# Ranked variants of a minibinder against a phage gp6-like head-tail connector protein

The target was the phage gp6-like head-tail connector protein from Rhodobacterales.

Target sequence: MTRIPLEELKRHCQAEGFEDDDALLAGLGEVAERFVADYTRRDLDAAFPEGWPAPCAMAARLLVAHWYRSREAVAEGASAEVPLGVRDLLAPYRDLG

Starting minibinder sequence: SDEDEEEAQEIILMLRSLIRALEEVIKEKEEEGDPANAATIIQLKWVLRMARRLLRKYEANQQ

Predicted complex (target, then binder):
């Protein structure tokens, strides 16, 4: 979790004061960060060395929260879905050419 | 409609990006061999299986 602090993820996922899922949240955070970079087609660390734009960071937080809350509740493919709000947050940052 | 097909293609691209991210992180954690990650790896593999199933559903609808 190099770009999104674990405590912010826990606050967003309502896991504050609860350590049992720290490794999972960190792992989901790693996945979310890689997804954002891959989907935008940018090396965001190089493009924004002082920190990711807030919409990119929010998109990663929304992804982690979505997967974290869905991990036990849904046996269908919807739990792996990328929420449309993530697409909207990332659209301005995609490198389309 | 053409707009529905374009939306479906965008969803497919997003799912492919997600699957690549999941595969990379899982592989890295398995190579580290830290037993503290065992439960996390199992849960990430669940997300990967669901993402692959959802991707196949969208790809079948593009036939």
């Amino acid at each position: 979790m190099t770009r999104i602090p674990l405590e912010e993820l826990k606050r967003h996922c309502q896991a504050e004061g609860f350590e049992d899922d720290d490794a999972l949240l960190a792992g989901l955070g790693e996945v979310a960060e890689r997804f954002v970079a891959d989907y935008t087609r940018r090396d965001l660390d190089a493009a924004f060395p002082e920190g990711w734009p807030a919409p990119c960071a929010m998109a990663a937080r929304l992804l982690v929260a979505h997967w974290y809350r869905s991990r036990e509740a849904v046996a269908e493919g919807a739990s792996a879905e990328v929420p449309l709000g993530v697409r909207d947050l990332l659209a301005p940052y995609r490198d389309l050419g | 409609s053409d707009e529905d097909e374009e939306e479906a293609q965008e969803i497919i691209l997003m799912l492919r990006s997600l699957i690549r991210a999941l595969e990379e992180v899982i592989k890295e954690k398995e190579e580290e061999g830290d037993p503290a990650n065992a439960a996390t790896i199992i849960q990430l593999k669940w997300v990967l299986r669901m993402a692959r199933r959802l991707l196949r559903k969208y790809e079948a609808n593009q036939q």

All structures were predicted by computation, and all outcomes were calculated from their binding interfaces rather than measured.

## Step 1: S17I + E28Y

With S17I + E28Y, both in binder helix 1, the design was expected to be a stronger binder than the start. Binder S17 had rested against target F35 and D38 and hydrogen-bonded to D38. Isoleucine gave up the hydrogen bond but kept both neighbours and also reached target Y39. Binder E28 had formed a salt bridge with target R34 while lying near the like-charged target E30, whereas Y28 made no lasting contact. Binder A21 lost its packing against target V31 and F35.

Better coverage of the aromatic rings and relief of charge repulsion are both plausible causes, but the mutations were not tested separately. The variant became the current lead.

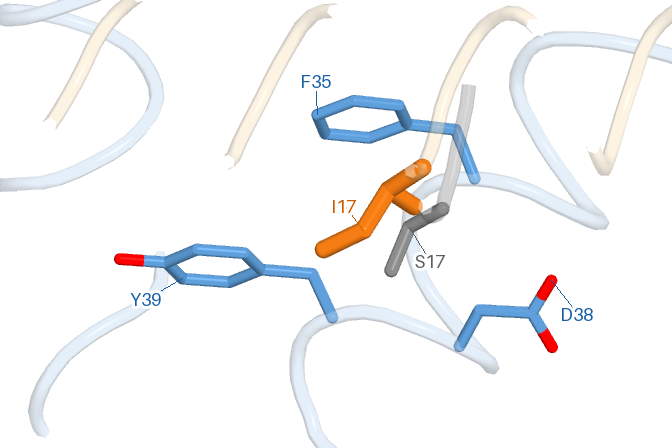
S17I beside target F35, D38 and Y39, with the old side chain in gray, the new one in orange and target residues in blue. Each close-up shows one of several predicted models, with close polar atoms joined by dashes; the text counts only contacts that most of the models share.

## Step 2: I17W + L44S + W46R

The combination I17W + L44S + W46R was expected to be a far weaker binder than the current lead. It could not be placed reliably on the target, so its contacts are unknown. In the lead, binder I17 lay against target F35, D38 and Y39. On binder helix 2, L44 touched target L28 and W46 had no stable partner. Tryptophan may have been too bulky for its site, and serine may have removed useful hydrophobic packing. None of the mutations was kept.

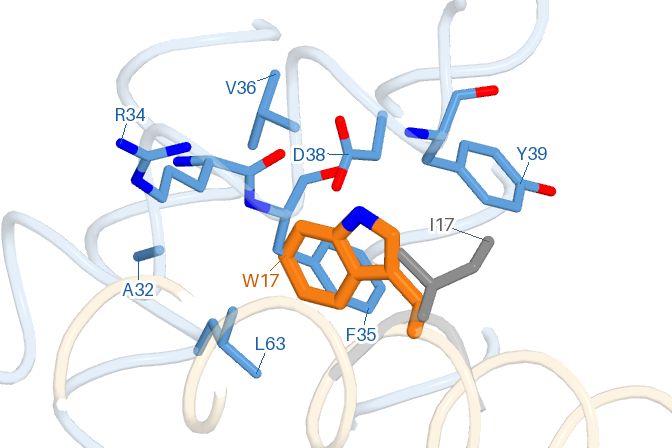
I17W laid onto the earlier design's pose, with target A32, R34, F35, V36, D38, Y39 and L63.

## Step 3: I17R

On its own, I17R was expected to give a much weaker binder. Like isoleucine, the arginine packed against target F35 and Y39. It also formed a salt bridge with target D38, but brought its positive charge close to target R94. Binder E10 exchanged its hydrogen bond to target Y39 for a salt bridge with target R87, and binder A21 regained target F35. The new salt bridges apparently could not offset the repulsion and the cost of holding a charge against a largely nonpolar patch. I17 was retained.

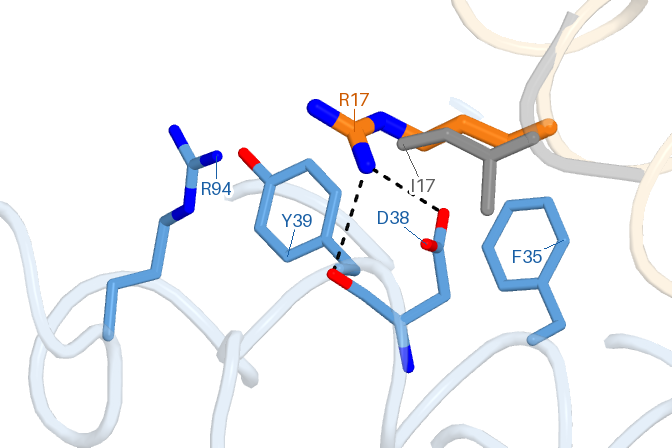
I17R with target F35, D38, Y39 and R94.

## Step 4: M14R + L22E + V47A

A far weaker binder was expected from M14R + L22E + V47A. No dependable model of the complex emerged. In the current lead, binder M14 lay against target F35, Y39 and R87, binder L22 covered target V31, and V47 on binder helix 2 made no consistent contact. Placing charges at hydrophobic contact positions in helix 1 probably disrupted the interface, although no single mutation could be blamed. The lead was unchanged.

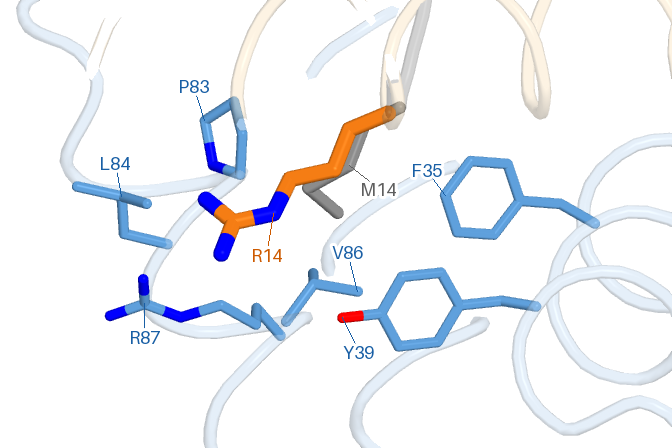
M14R superimposed on the earlier design's pose, with target F35, Y39, P83, L84, V86 and R87.

## Step 5: I17L

The I17L variant was expected to be a much weaker binder than the current lead. Leucine touched the same target residues as isoleucine, namely F35, D38 and Y39. In addition, binder E10 gained a salt bridge with target R87, and binder L54 met target A80. These contacts did not explain the large loss. Isoleucine branches closer to the backbone than leucine and may simply have fitted the surface better. The mutation was dropped.

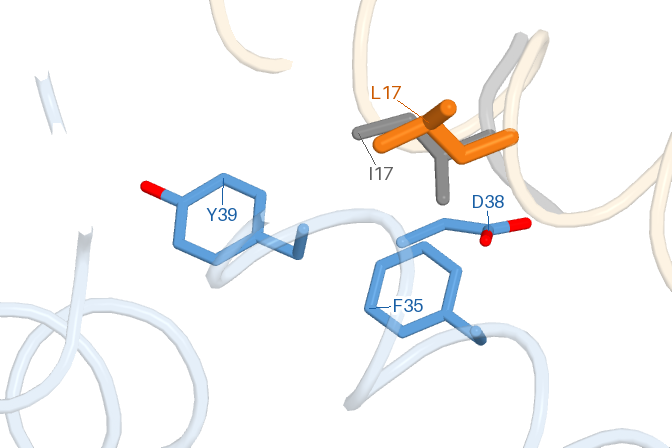
I17L with target F35, D38 and Y39.

## Step 6: M14I

M14I was expected to make the design a far weaker binder. Binder M14 had reached target F35, Y39 and R87, while isoleucine kept the aromatic contacts but lost R87. Methionine is long, unbranched and flexible, and a shorter, branched side chain probably could not fill the same space. M14 stayed in the lead.

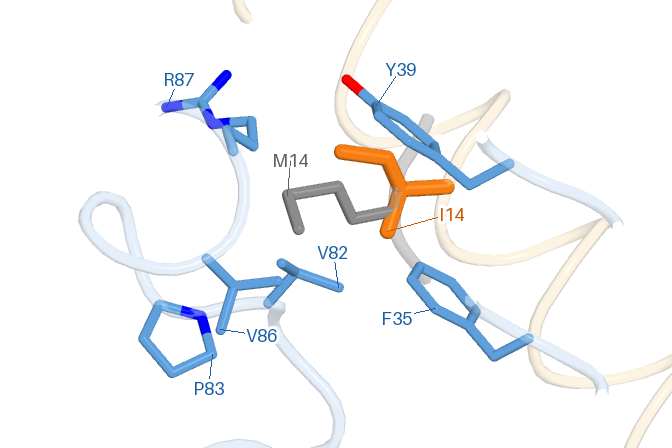
M14I with target F35, Y39, V82, P83, V86 and R87.

## Step 7: L22V + T40K

Together, L22V + T40K were expected to yield a much weaker binder. The variant's position on the target was too uncertain to assign contacts. Previously, L22 on binder helix 1 had touched target V31, and T40 on binder helix 2 had sat against target A23. Valine may have been too short, or the long, charged lysine may have fitted poorly where the helices approached each other. Neither mutation was carried forward.

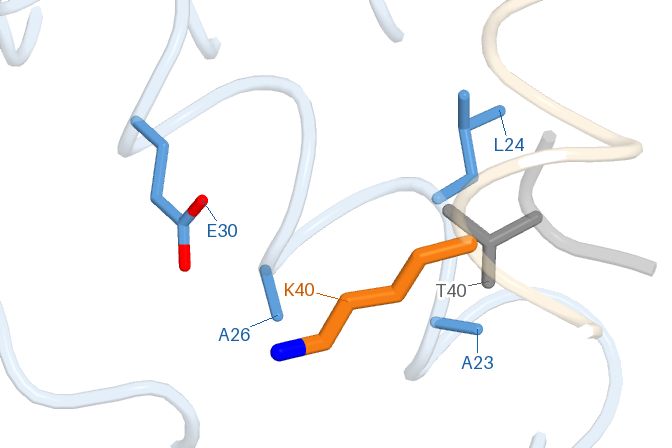
T40K with target A23, L24, A26 and E30.

## Step 8: E10R

With the charge reversal E10R, the design was expected to be a far weaker binder. No reliable binding arrangement was found. In the current lead, E10 on binder helix 1 hydrogen-bonded to target Y39 and lay against target R87. An arginine side chain cannot accept a hydrogen bond as glutamate does, and it would probably repel R87. E10 was kept.

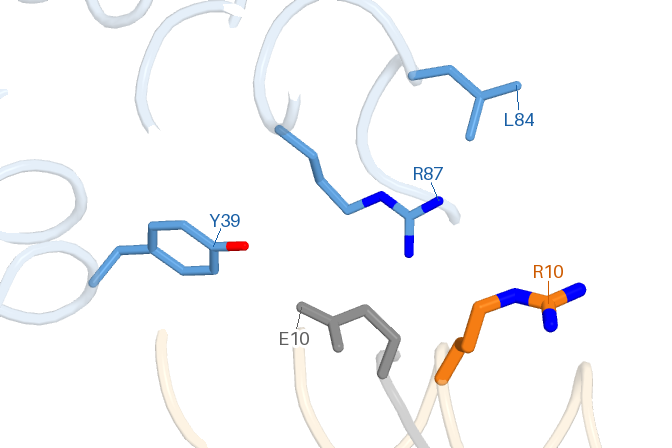
E10R with target Y39, L84 and R87.

## Step 9: V47L

The V47L variant was expected to be a stronger binder than the current lead. On binder helix 2, V47 had made no persistent contact, whereas leucine reached target W67. Binder M14 meanwhile lost its contact with target R87. The extra carbon probably let the side chain span a gap and bury part of the tryptophan ring. V47L joined S17I + E28Y in the current lead.

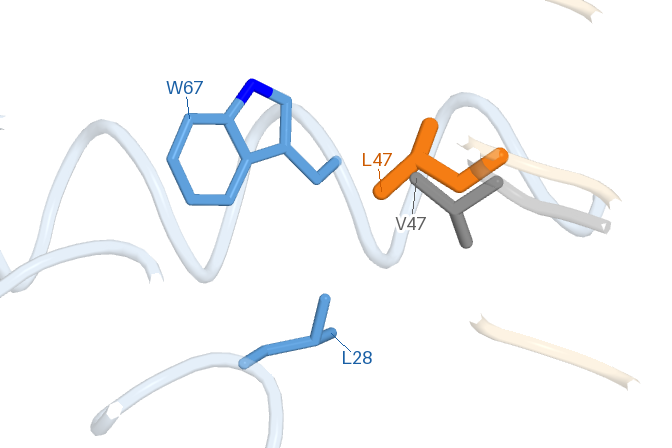
V47L with target L28 and W67.

## Step 10: L18Y

L18Y was expected to give neither a stronger nor a weaker binder. L18 on binder helix 1 had packed against target F35 and W67. Tyrosine kept both and added target V31, but binder L47 lost its contact with W67. The larger ring may therefore have redistributed the packing without improving it. The mutation was not adopted.

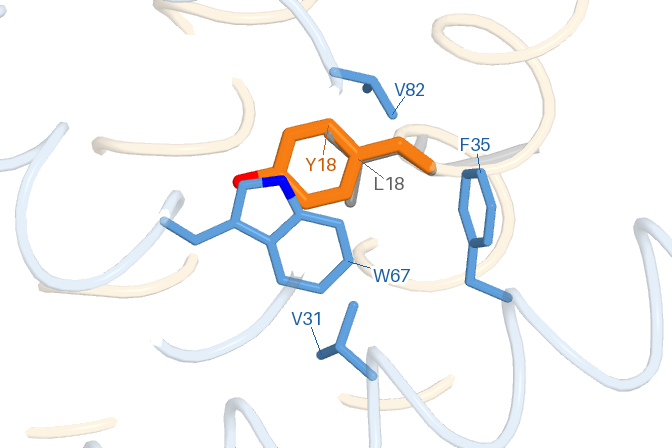
L18Y with target V31, F35, W67 and V82.

## Step 11: I11V + V25E

The pair I11V + V25E, both in binder helix 1, was expected to produce a much weaker binder. The complex could not be modelled with confidence. In the current lead, binder I11 had no regular target contact, while binder V25 sat against target E30, V31 and R34. Glutamate would put a negative charge beside E30 and over the nonpolar V31, which could account for the loss despite the nearby R34. A contribution from I11V could not be excluded, and both mutations were discarded.

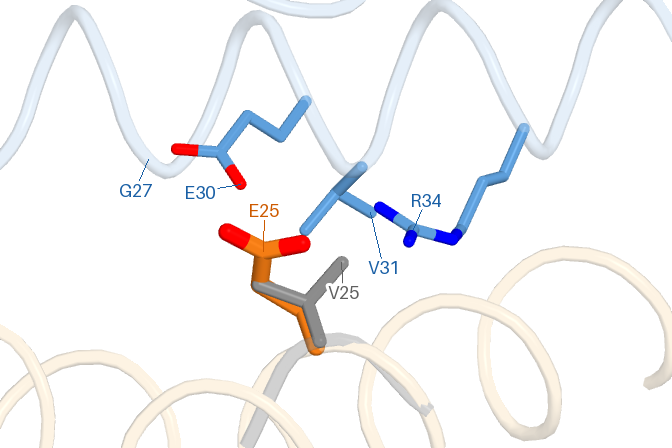
V25E laid onto the earlier design's pose, with target G27, E30, V31 and R34.

## Step 12: E10A + L13P + I17G

After E10A + L13P + I17G, the design was expected to be a far weaker binder. Binder A10 still touched target R87 but lost glutamate's hydrogen bond and packing with target Y39. Binder L13 had only grazed target Y39 and R94, and proline made no stable contact. Binder G17 retained just a marginal contact with target F35, where isoleucine had covered F35, D38 and Y39.

Elsewhere, binder M14 regained target R87, binder A21 met target F35, and binder E24 was no longer near the like-charged target D38. The lost contacts probably outweighed these changes, and proline and glycine also tend to destabilize helices. The lead remained as it was.

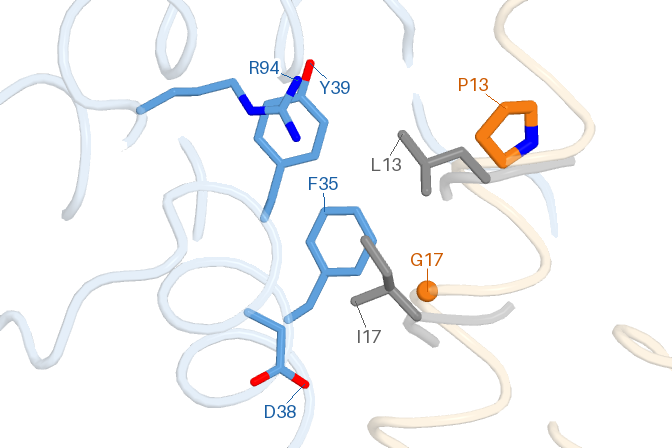
I17G and L13P with target F35, D38, Y39 and R94.

## Step 13: L18A + E24N

A binder of about the same strength was expected from L18A + E24N. Alanine at binder position 18 still touched target F35 and W67. Binder E24 had formed a salt bridge with target R34 while lying near the negative target D38, and the neutral N24 simply packed against R34. Binder M14 gained target R87, and binder V25 lost target R34.

Removing an attraction and a repulsion together may have left little net change. Taken with L18Y, the result also suggested that position 18 tolerated a range of sizes. Neither mutation was kept.

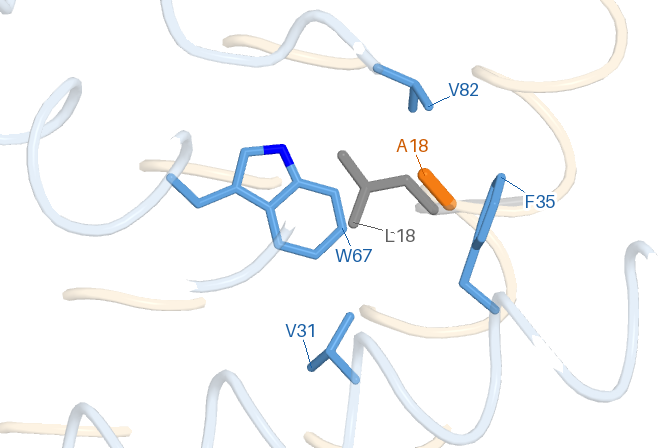
L18A with target V31, F35, W67 and V82.

## Step 14: A8I

The A8I variant was expected to be about as strong a binder as the current lead. Neither alanine nor isoleucine at this helix 1 position made a lasting target contact, so the added hydrophobic surface presumably had nothing on the target to cover. A8 was retained.

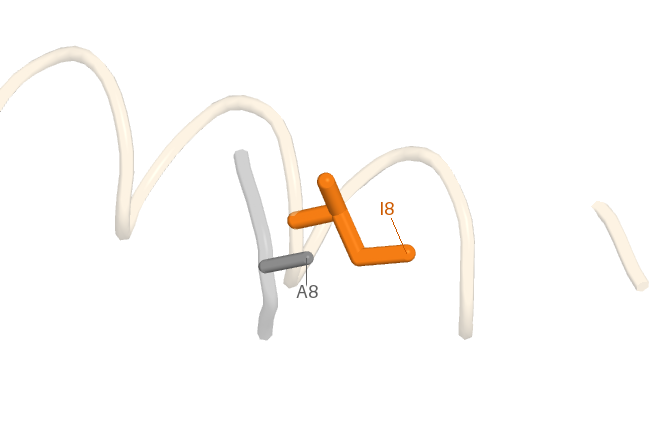
A8I, with no target residue close enough to be drawn.

## Step 15: W46R + M50S + N61A

With W46R + M50S + N61A, all in binder helix 2, the design was expected to be a stronger binder. Binder M50 had lacked a stable partner, whereas serine hydrogen-bonded to target S79. Binder position 46 only brushed target R71 as either tryptophan or arginine, and position 61 made no consistent contact before or after. Binder L54 gained packing against target G77.

A small polar residue at position 50 may have helped helix 2 settle against this stretch of the target, but no variant isolated its effect. All three mutations entered the current lead.

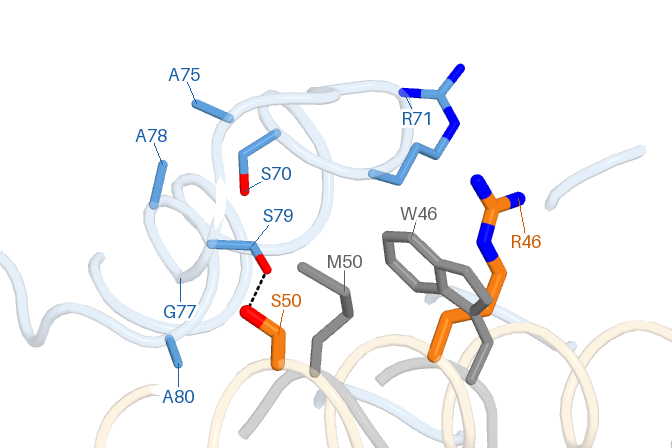
M50S and W46R with target S70, R71, A75, G77, A78, S79 and A80.

## Step 16: E24S + L47A

The E24S + L47A variant was expected to be a weaker binder than the current lead. At binder position 24, a hydrogen bond and packing replaced the salt bridge with target R34. Binder L47 had by then been in contact with target W67, S79 and A80, and alanine held none of them. The hydrogen bond from binder S50 to target S79 also disappeared, as did the contacts of binder L15 and L54 with target A80.

Given the benefit of V47L and the tolerance of E24N in step 13, L47A was the likelier cause, though it was not tested alone. Both mutations were set aside.

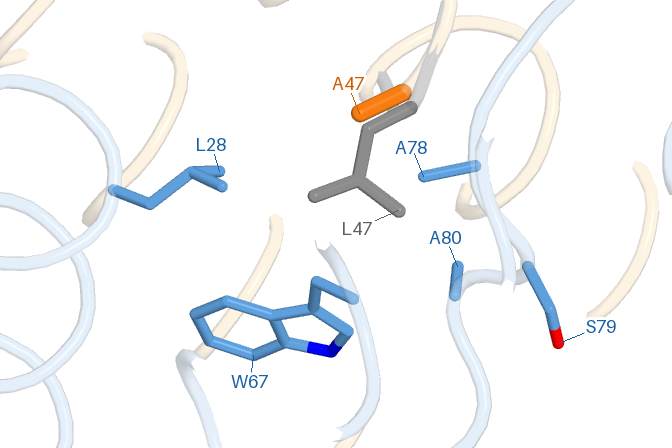
L47A with target L28, W67, A78, S79 and A80.

## Final design: S17I + E28Y + W46R + V47L + M50S + N61A

The best design combined the mutations of steps 1, 9 and 15 and was expected to be a far stronger binder than the start. Its interface was predicted with confidence.

Final sequence: SDEDEEEAQEIILMLRILIRALEEVIKYKEEEGDPANAATIIQLKRLLRSARRLLRKYEAAQQ

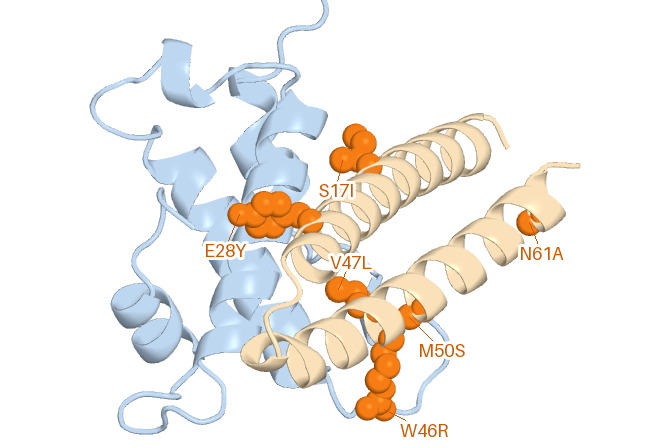
The whole final complex, with the target in pale blue, the binder in pale orange and side chains that differ from the start as orange spheres.

## What the predictions favored

On binder helix 1, the predictions favored a hydrophobic face of M14, I17, L18, L22 and V25 over target V31, F35, Y39 and W67. Shape appeared to matter most at positions 14 and 17, where methionine was much preferred to isoleucine, and isoleucine to leucine, respectively. Position 18 was more permissive. Alongside this face, binder E24 and K29 formed salt bridges with target R34 and E30, although the first seemed dispensable. Glutamate was much preferred to arginine at binder position 10, even though E10 was not among the final contacts.

On helix 2, the predictions favored leucine at position 47, long enough to reach target W67. Binder T40 and Q43 lay against target L24, S50 hydrogen-bonded to target S79, and R53 and L54 covered parts of the target stretch from E76 to E81, though their individual contributions were not established.

The predictions disfavored positive charge at binder positions 10 and 17, near target R87 and R94. On the less direct evidence of combined mutations, they also argued against charges at positions 14, 22, 25 and 40, tryptophan or glycine at 17, proline within helix 1, and shortening L22, L44 or L47.